# Binder edits against a lysozyme inhibitor LprI-like N-terminal domain-containing protein

The target is a lysozyme inhibitor LprI-like N-terminal domain-containing protein.

Target sequence: MRRIILSLICGAMATLSYADNCDNARNTYDDIYCTNKIYASADADLNKNYQQLRKQLNETQQKILKKSQLAWIRHRDAECTDDVQSSVNVQCRLTTTQERNNWLQERIRECQTVGCKTTRLSE

Starting binder: VVVGPGRTSLLALKLEDSYAVYQGDSTGSSDPVLGAEAKTKKKLRKKLEEVFSKSMAEILMSLLQ

This is the structural model for those sequences.
Amino acid sequence: MRRIILSLICGAMATLSYADNCDNARNTYDDIYCTNKIYASADADLNKNYQQLRKQLNETQQKILKKSQLAWIRHRDAECTDDVQSSVNVQCRLTTTQERNNWLQERIRECQTVGCKTTRLSE
Amino acid sequence: VVVGPGRTSLLALKLEDSYAVYQGDSTGSSDPVLGAEAKTKKKLRKKLEEVFSKSMAEILMSLLQ
């Protein structure tokens, strides 16, 4: 259910509030569409934060960050994907992507306050 | 509130005459839910981009290959 349905009958309509556990996001069956929507937002933030950090870096630092980001992507894909079952765990991708976004934002704030510390750009 | 096992995974399958993506869990404790289906990989990719995202579509299409 769901929901114990807080008194709503259709969660798909934008004008009805039933749809979305997105505002109180937890990983529930009743809102798998919402989980994918939150992931899409987190993925967009990942790209935005990466580019914003990159713009504050010199060429050497950009190469270090790119290598770190590619390594993180490979680790996330290995952790959240099962090639044998042909499956991907969306909650795993959401959680790991949110953690990386926090790390990127911390690096951006560091660049803006004390300066970009090259050694912190590797994961 | 009691929360059942989540459908935290997307499963990409080649069916007899189509391609599909289901939402399910790795334990099999819940029935899978159809997320998208199409007769060709190109049409499936379009649907996955609309329903989920470009990045999720890329992941799912790579699992079919």

Every structure and outcome here comes from computational prediction, with no binding measured.

## The first strand and first helix

The first mutant, A12->G, sharply decreases predicted affinity relative to the starting binder. A12, in the binder's first strand, makes a backbone-to-backbone hydrogen bond with target S86, whereas the glycine version cannot be placed reliably. Glycine can form the same bond, so its flexibility may be what unsettles the pairing.

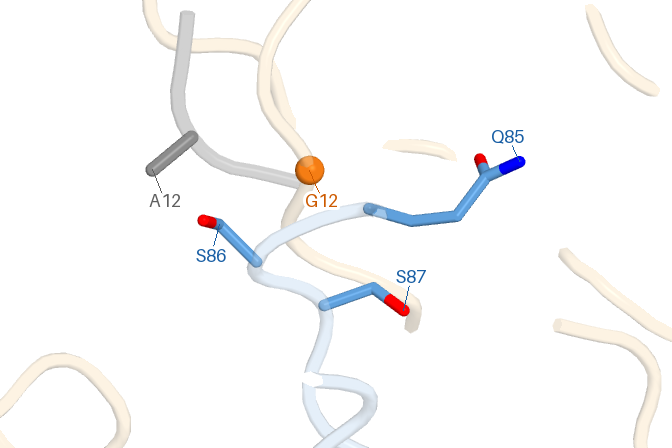
A12->G is shown with the old side chain in gray, the new residue in orange and target Q85, S86 and S87 in blue. Throughout, dashed lines are the polar contacts of just the one model drawn; the text counts only contacts that most of the models share.

L10->Y, in the same strand, is predicted to impair binding. Leucine pairs its backbone with target V88 and rests against target V90. With tyrosine the binding mode becomes uncertain, perhaps because the ring is too bulky for this spot.

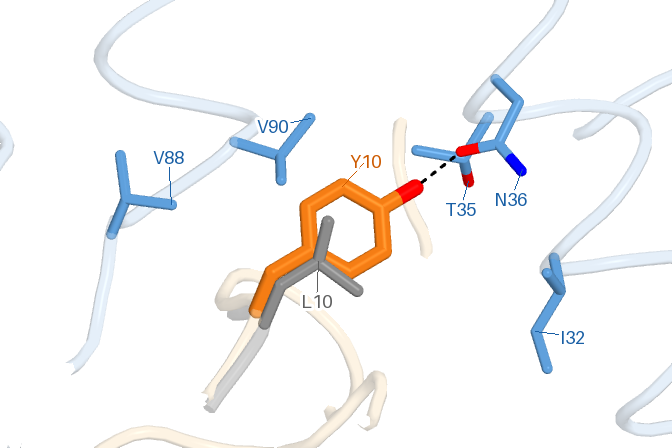
L10->Y is shown among target I32, T35, N36, V88 and V90.

With V51->K, predicted affinity falls steeply. V51, in the binder's first helix, only grazes target Y33, yet the mutant has no dependable docking position. So light a contact does not explain so large a loss.

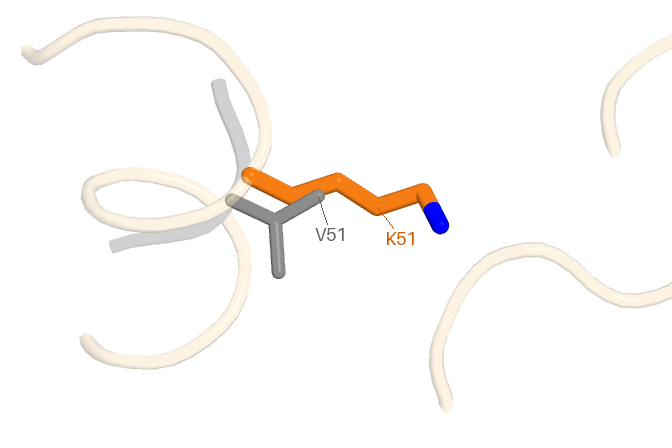
V51->K is overlaid on the earlier pose, with no target residue near enough to draw.

V3->Y + F52->E is predicted to impair binding severely. Binder loop residue V3 has no lasting contact, while F52 in the first helix lies against target N36. The mutant cannot be placed with confidence. Trading an aromatic contact for a charge is a plausible cause, but the two edits are not separated.

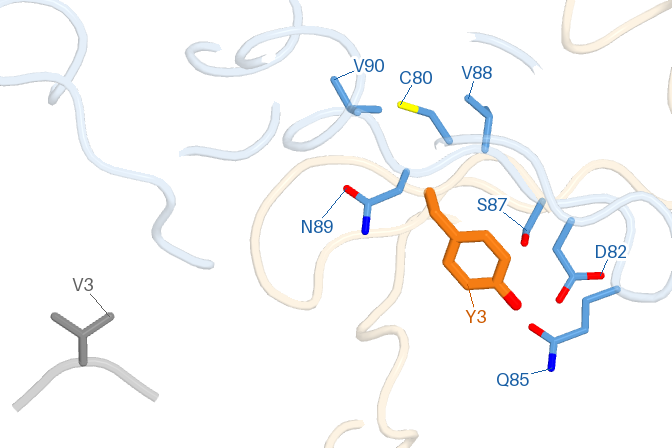
V3->Y is overlaid on the earlier pose beside target C80, D82, Q85, S87, V88, N89 and V90.

L10->Q brings a large decrease in predicted affinity. Leucine's contacts with target V88 and V90 give way to an ill-defined complex. Glutamine is similar in size but polar, which suggests that this position needs hydrophobic character. The starting binder remains the running best.

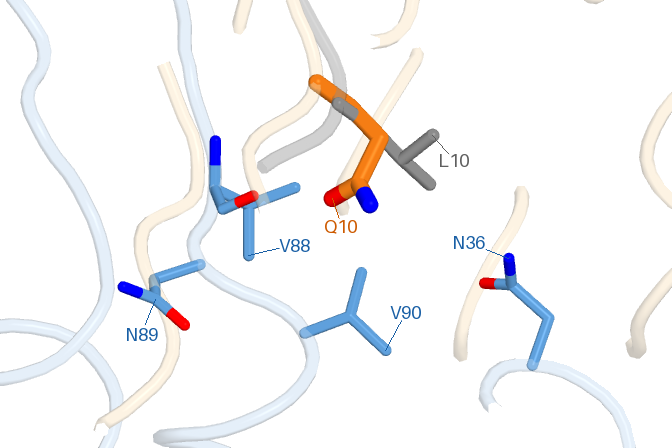
L10->Q is superposed on the earlier pose with target N36, V88, N89 and V90.

## The second helix, strands and N-terminal loop

I59->T, in the binder's second helix, increases predicted affinity. Isoleucine leans on target V88 and R93, whereas threonine hydrogen-bonds to R93, so a polar group seems a better partner for that arginine. The binder also shifts: its R7 and V33 reach target I32, its Q23 hydrogen-bonds to target N36, and its M56 leaves target V90. This mutant becomes the running best.

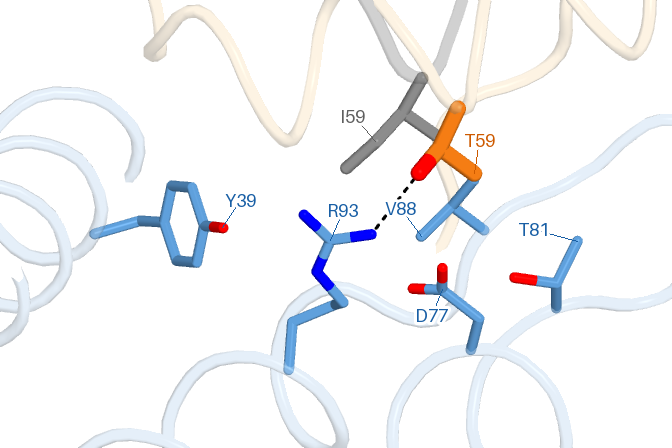
I59->T appears with target Y39, D77, T81, V88 and R93.

For Q23->Y + L63->T, predicted affinity falls sharply. Q23, in the binder's second strand, touches target I32 and hydrogen-bonds to N36, while binder L63 spans target T81, D83, S86 and S87 from the second helix. No reliable arrangement emerges afterward. The larger ring at 23, the shorter side chain at 63 or both could be responsible.

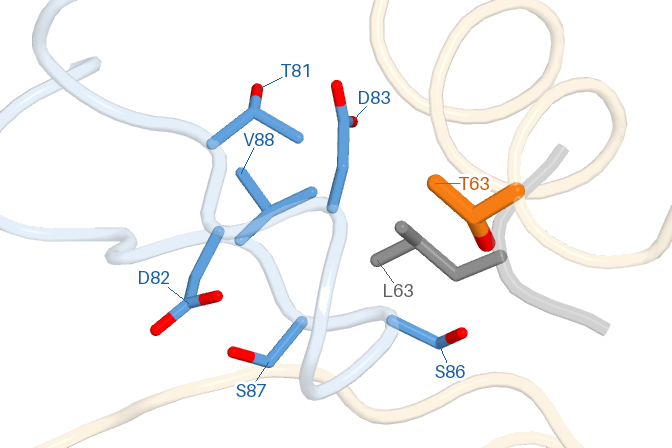
L63->T appears with target T81, D82, D83, S86, S87 and V88.

V3->A leaves predicted affinity about the same. In the running best, V3 touches target T35 and Q91 and hydrogen-bonds to Q91 through its backbone. Alanine holds none of these steadily and the binder moves, so these contacts look dispensable. Valine stays.

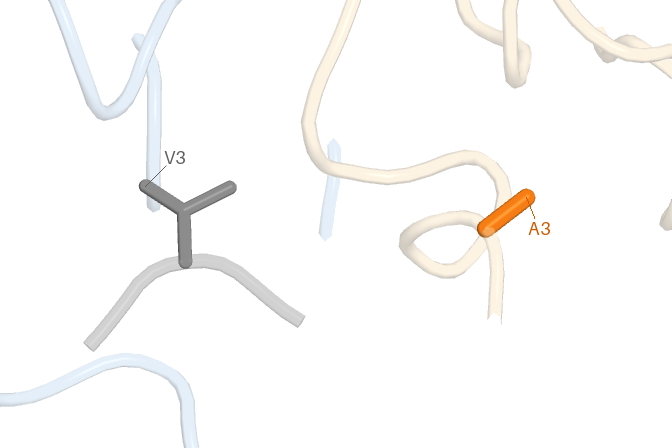
V3->A is shown with the old binder overlaid on the new pose and no target residue close enough to draw.

T8->R + G35->V greatly decreases predicted affinity. Binder loop residue T8 shares a backbone hydrogen bond with target V90, while G35 in the binder's third strand has no regular partner. The mutant's placement is uncertain. A long, charged side chain might disturb the pairing at position 8, though neither edit is tested alone.

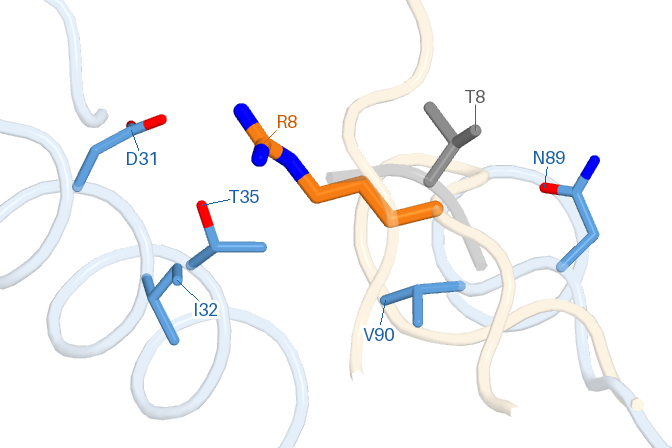
T8->R is overlaid on the earlier pose with target D31, I32, T35, N89 and V90.

Predicted affinity falls with M56->F, in the second helix. Phenylalanine meets the same target residues as methionine, Y39, V88 and R93, but the binder repositions. Its V33 loses target I32, and its S55 loses hydrogen bonds to target D43 and R93. The rigid ring apparently fits at the expense of other contacts.

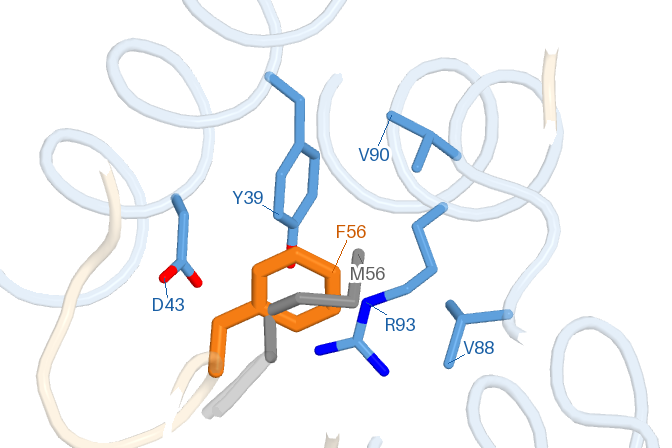
M56->F is shown among target Y39, D43, V88, V90 and R93.

L63->D is predicted to impair binding heavily. Leucine covers target T81, D83, S86 and S87, and with aspartate the model finds no convincing complex. The edit removes nonpolar surface and would put a negative charge near target D83, both of which are likely to hurt.

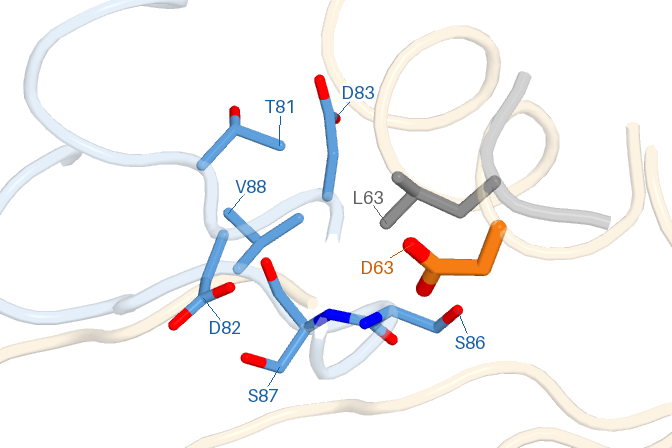
L63->D is superposed on the earlier pose with target T81, D82, D83, S86, S87 and V88.

Back in the first strand, L10->R makes predicted affinity fall steeply. Leucine's pairing with target V88 and packing against V90 again give way to an uncertain pose. Arginine and glutamine both cost more than tyrosine, consistent with a site that prefers a moderately sized hydrophobic residue.

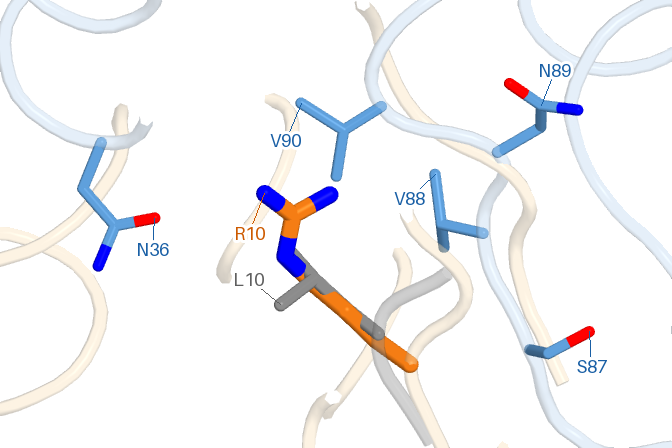
L10->R is overlaid on the earlier pose with target N36, S87, V88, N89 and V90.

## Around target Q85

With L13->R, predicted affinity rises. Leucine at this first-strand position has no persistent target contact, but arginine hydrogen-bonds to the backbone of target Q85 and S86. Its reach and hydrogen-bond donors probably suit exposed carbonyls there. The binder shifts, giving up the hydrogen bond from its Q23 to target N36 and the packing of its V33 and S53 against target I32 and D43, respectively. The running best now carries I59->T + L13->R.

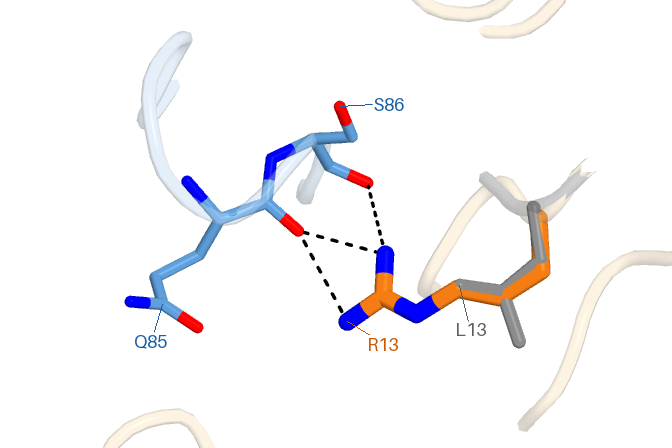
L13->R appears beside target Q85 and S86.

T27->P + G35->V is predicted to improve binding. Neither original residue engages the target steadily. Now the loop proline rests on target Q85, and the valine brushes target I32 and N36. Binder V1 and V3 gain backbone hydrogen bonds to target Q91, which V3 also packs against, while binder L11 leaves target S87.

Proline may stiffen the loop and valine generally suits a strand, but the credit cannot be divided. Both edits join the running best. Since valine is tolerated here, T8->R becomes the likelier cause of the earlier loss, although the background differs.

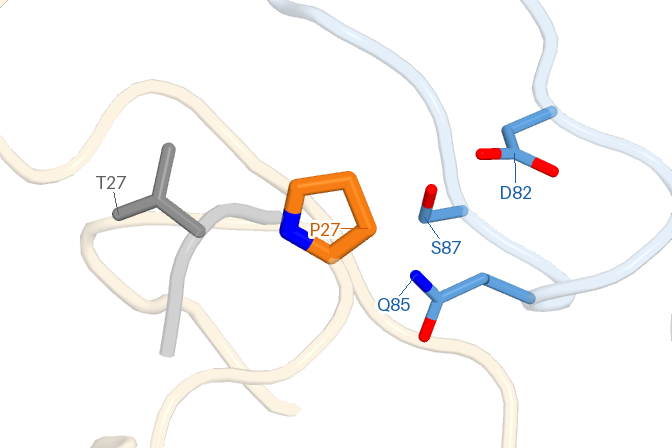
T27->P is shown with target D82, Q85 and S87, the old binder overlaid on the new pose.

## The binder's loops and the patch around target R93

V3->N makes no appreciable difference to predicted affinity. Valine contacts target T35, Q91 and L94, whereas asparagine has no steady partner. Elsewhere, binder R7 gains a hydrogen bond to target T28, and binder S55 trades its bond to target D43 for one to R76. Valine again seems optional, but the running best keeps it.

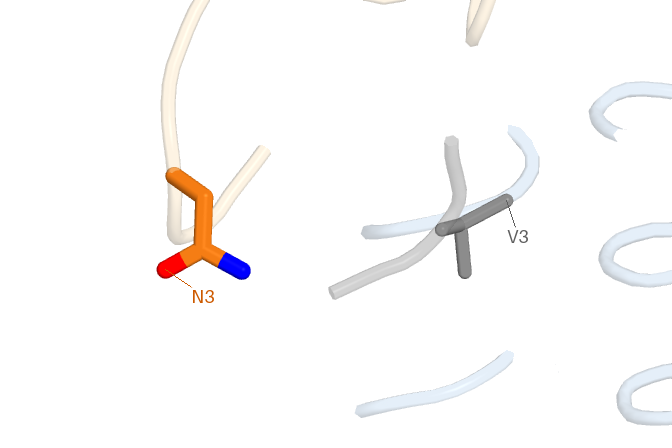
V3->N is shown with the old binder superposed on the new pose and no target residue within drawing range.

M56->D causes a large fall in predicted affinity. Aspartate forms a salt bridge with target R93 in place of methionine's packing against Y39, V88 and R93. Binder R7 swaps contact with target T28 for a salt bridge to D31, and binder V3 loses target Q91. The new charge pairs apparently cannot replace a flexible, nonpolar side chain at 56.

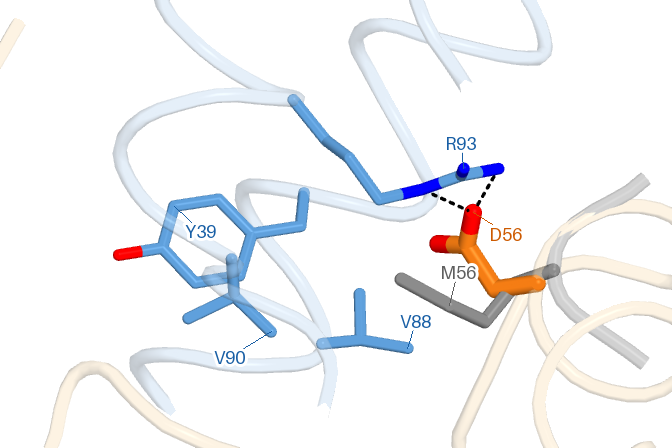
M56->D appears with target Y39, V88, V90 and R93.

Predicted affinity holds roughly level with G28->K. Glycine in this binder loop only skims target Q85, while lysine lies against it. Binder V1 loses its hydrogen bond to target Q91, and binder S55 switches from target D43 to R76. These changes may offset one another, and the edit is not carried forward.

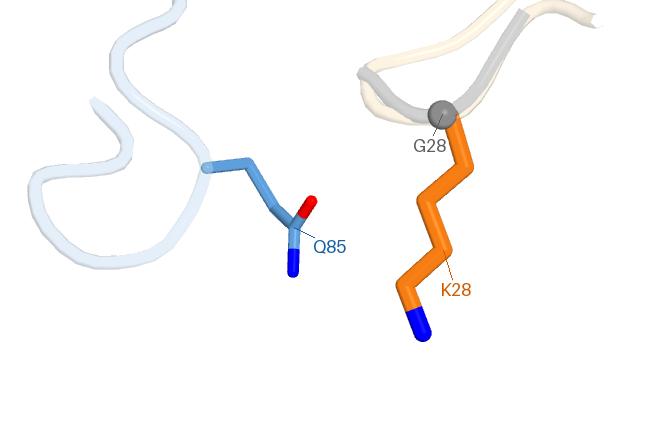
G28->K is shown next to target Q85.

T59->D leaves predicted affinity essentially unchanged. Threonine's hydrogen bond to target R93 becomes a salt bridge, and aspartate also touches and hydrogen-bonds to target T81. However, it sits near target D77, whose like charge may cancel the benefit. Binder L10 gains packing against target V88, while binder V1 loses its bond to target Q91. Threonine stays.

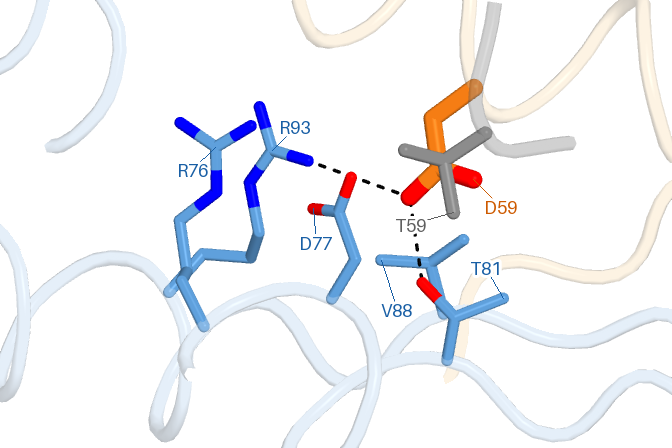
T59->D is shown among target R76, D77, T81, V88 and R93.

R7->E, in the N-terminal loop, decreases predicted affinity. Arginine lies along target T28 and I32, whereas glutamate only grazes target Q91. Binder V1 and V3 lose their backbone bonds to target Q91 and V3 leaves target T35, though binder S55 gains a backbone bond to target R93. The shorter side chain, possibly repelled by target D31, may loosen the loop.

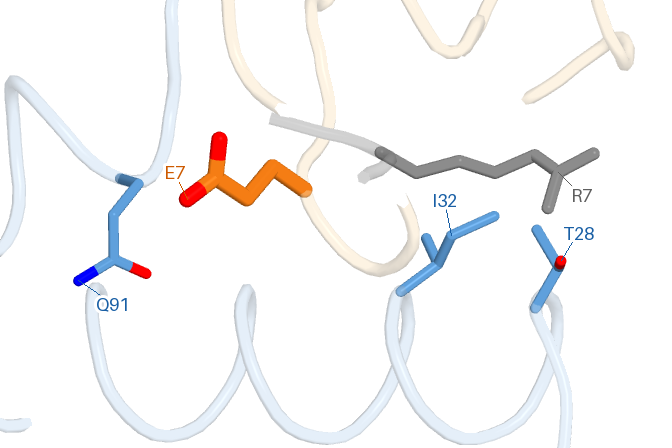
R7->E appears with target T28, I32 and Q91.

## The interface as a whole

The best design overall carries L13->R + T27->P + G35->V + I59->T. Its predicted affinity is far above that of the starting binder, and its interface is modelled with confidence.

Final binder: VVVGPGRTSLLARKLEDSYAVYQGDSPGSSDPVLVAEAKTKKKLRKKLEEVFSKSMAETLMSLLQ

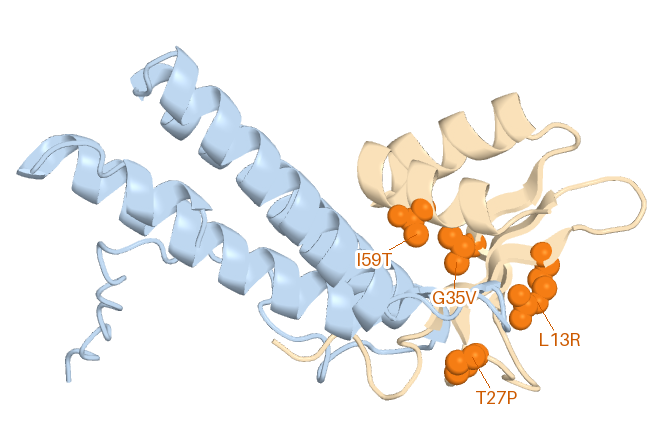
The final complex has the target in pale blue and the binder in pale orange, with side chains that differ from the start as orange spheres.

The predictions favor a binder whose T8, L10 and A12 pair backbone to backbone with target V90, V88 and S86. Along that stretch they prefer leucine at 10 to tyrosine, glutamine or arginine, and alanine at 12 to glycine. Arginine at 13 extends the hydrogen bonding to target Q85, and binder P27 and V35 are favored as a pair.

In the second helix, they favor flexible, nonpolar methionine at 56 against target Y39, V88 and R93, a small polar partner for R93 at 59, either threonine or aspartate, and leucine at 63. In the N-terminal loop, arginine suits position 7, while position 3 accepts valine, alanine or asparagine.

They disfavor acidic residues at binder positions 7, 56 and 63, phenylalanine at 56 and lysine at 51. A new salt bridge is not enough to raise predicted affinity here, especially when it displaces hydrophobic packing.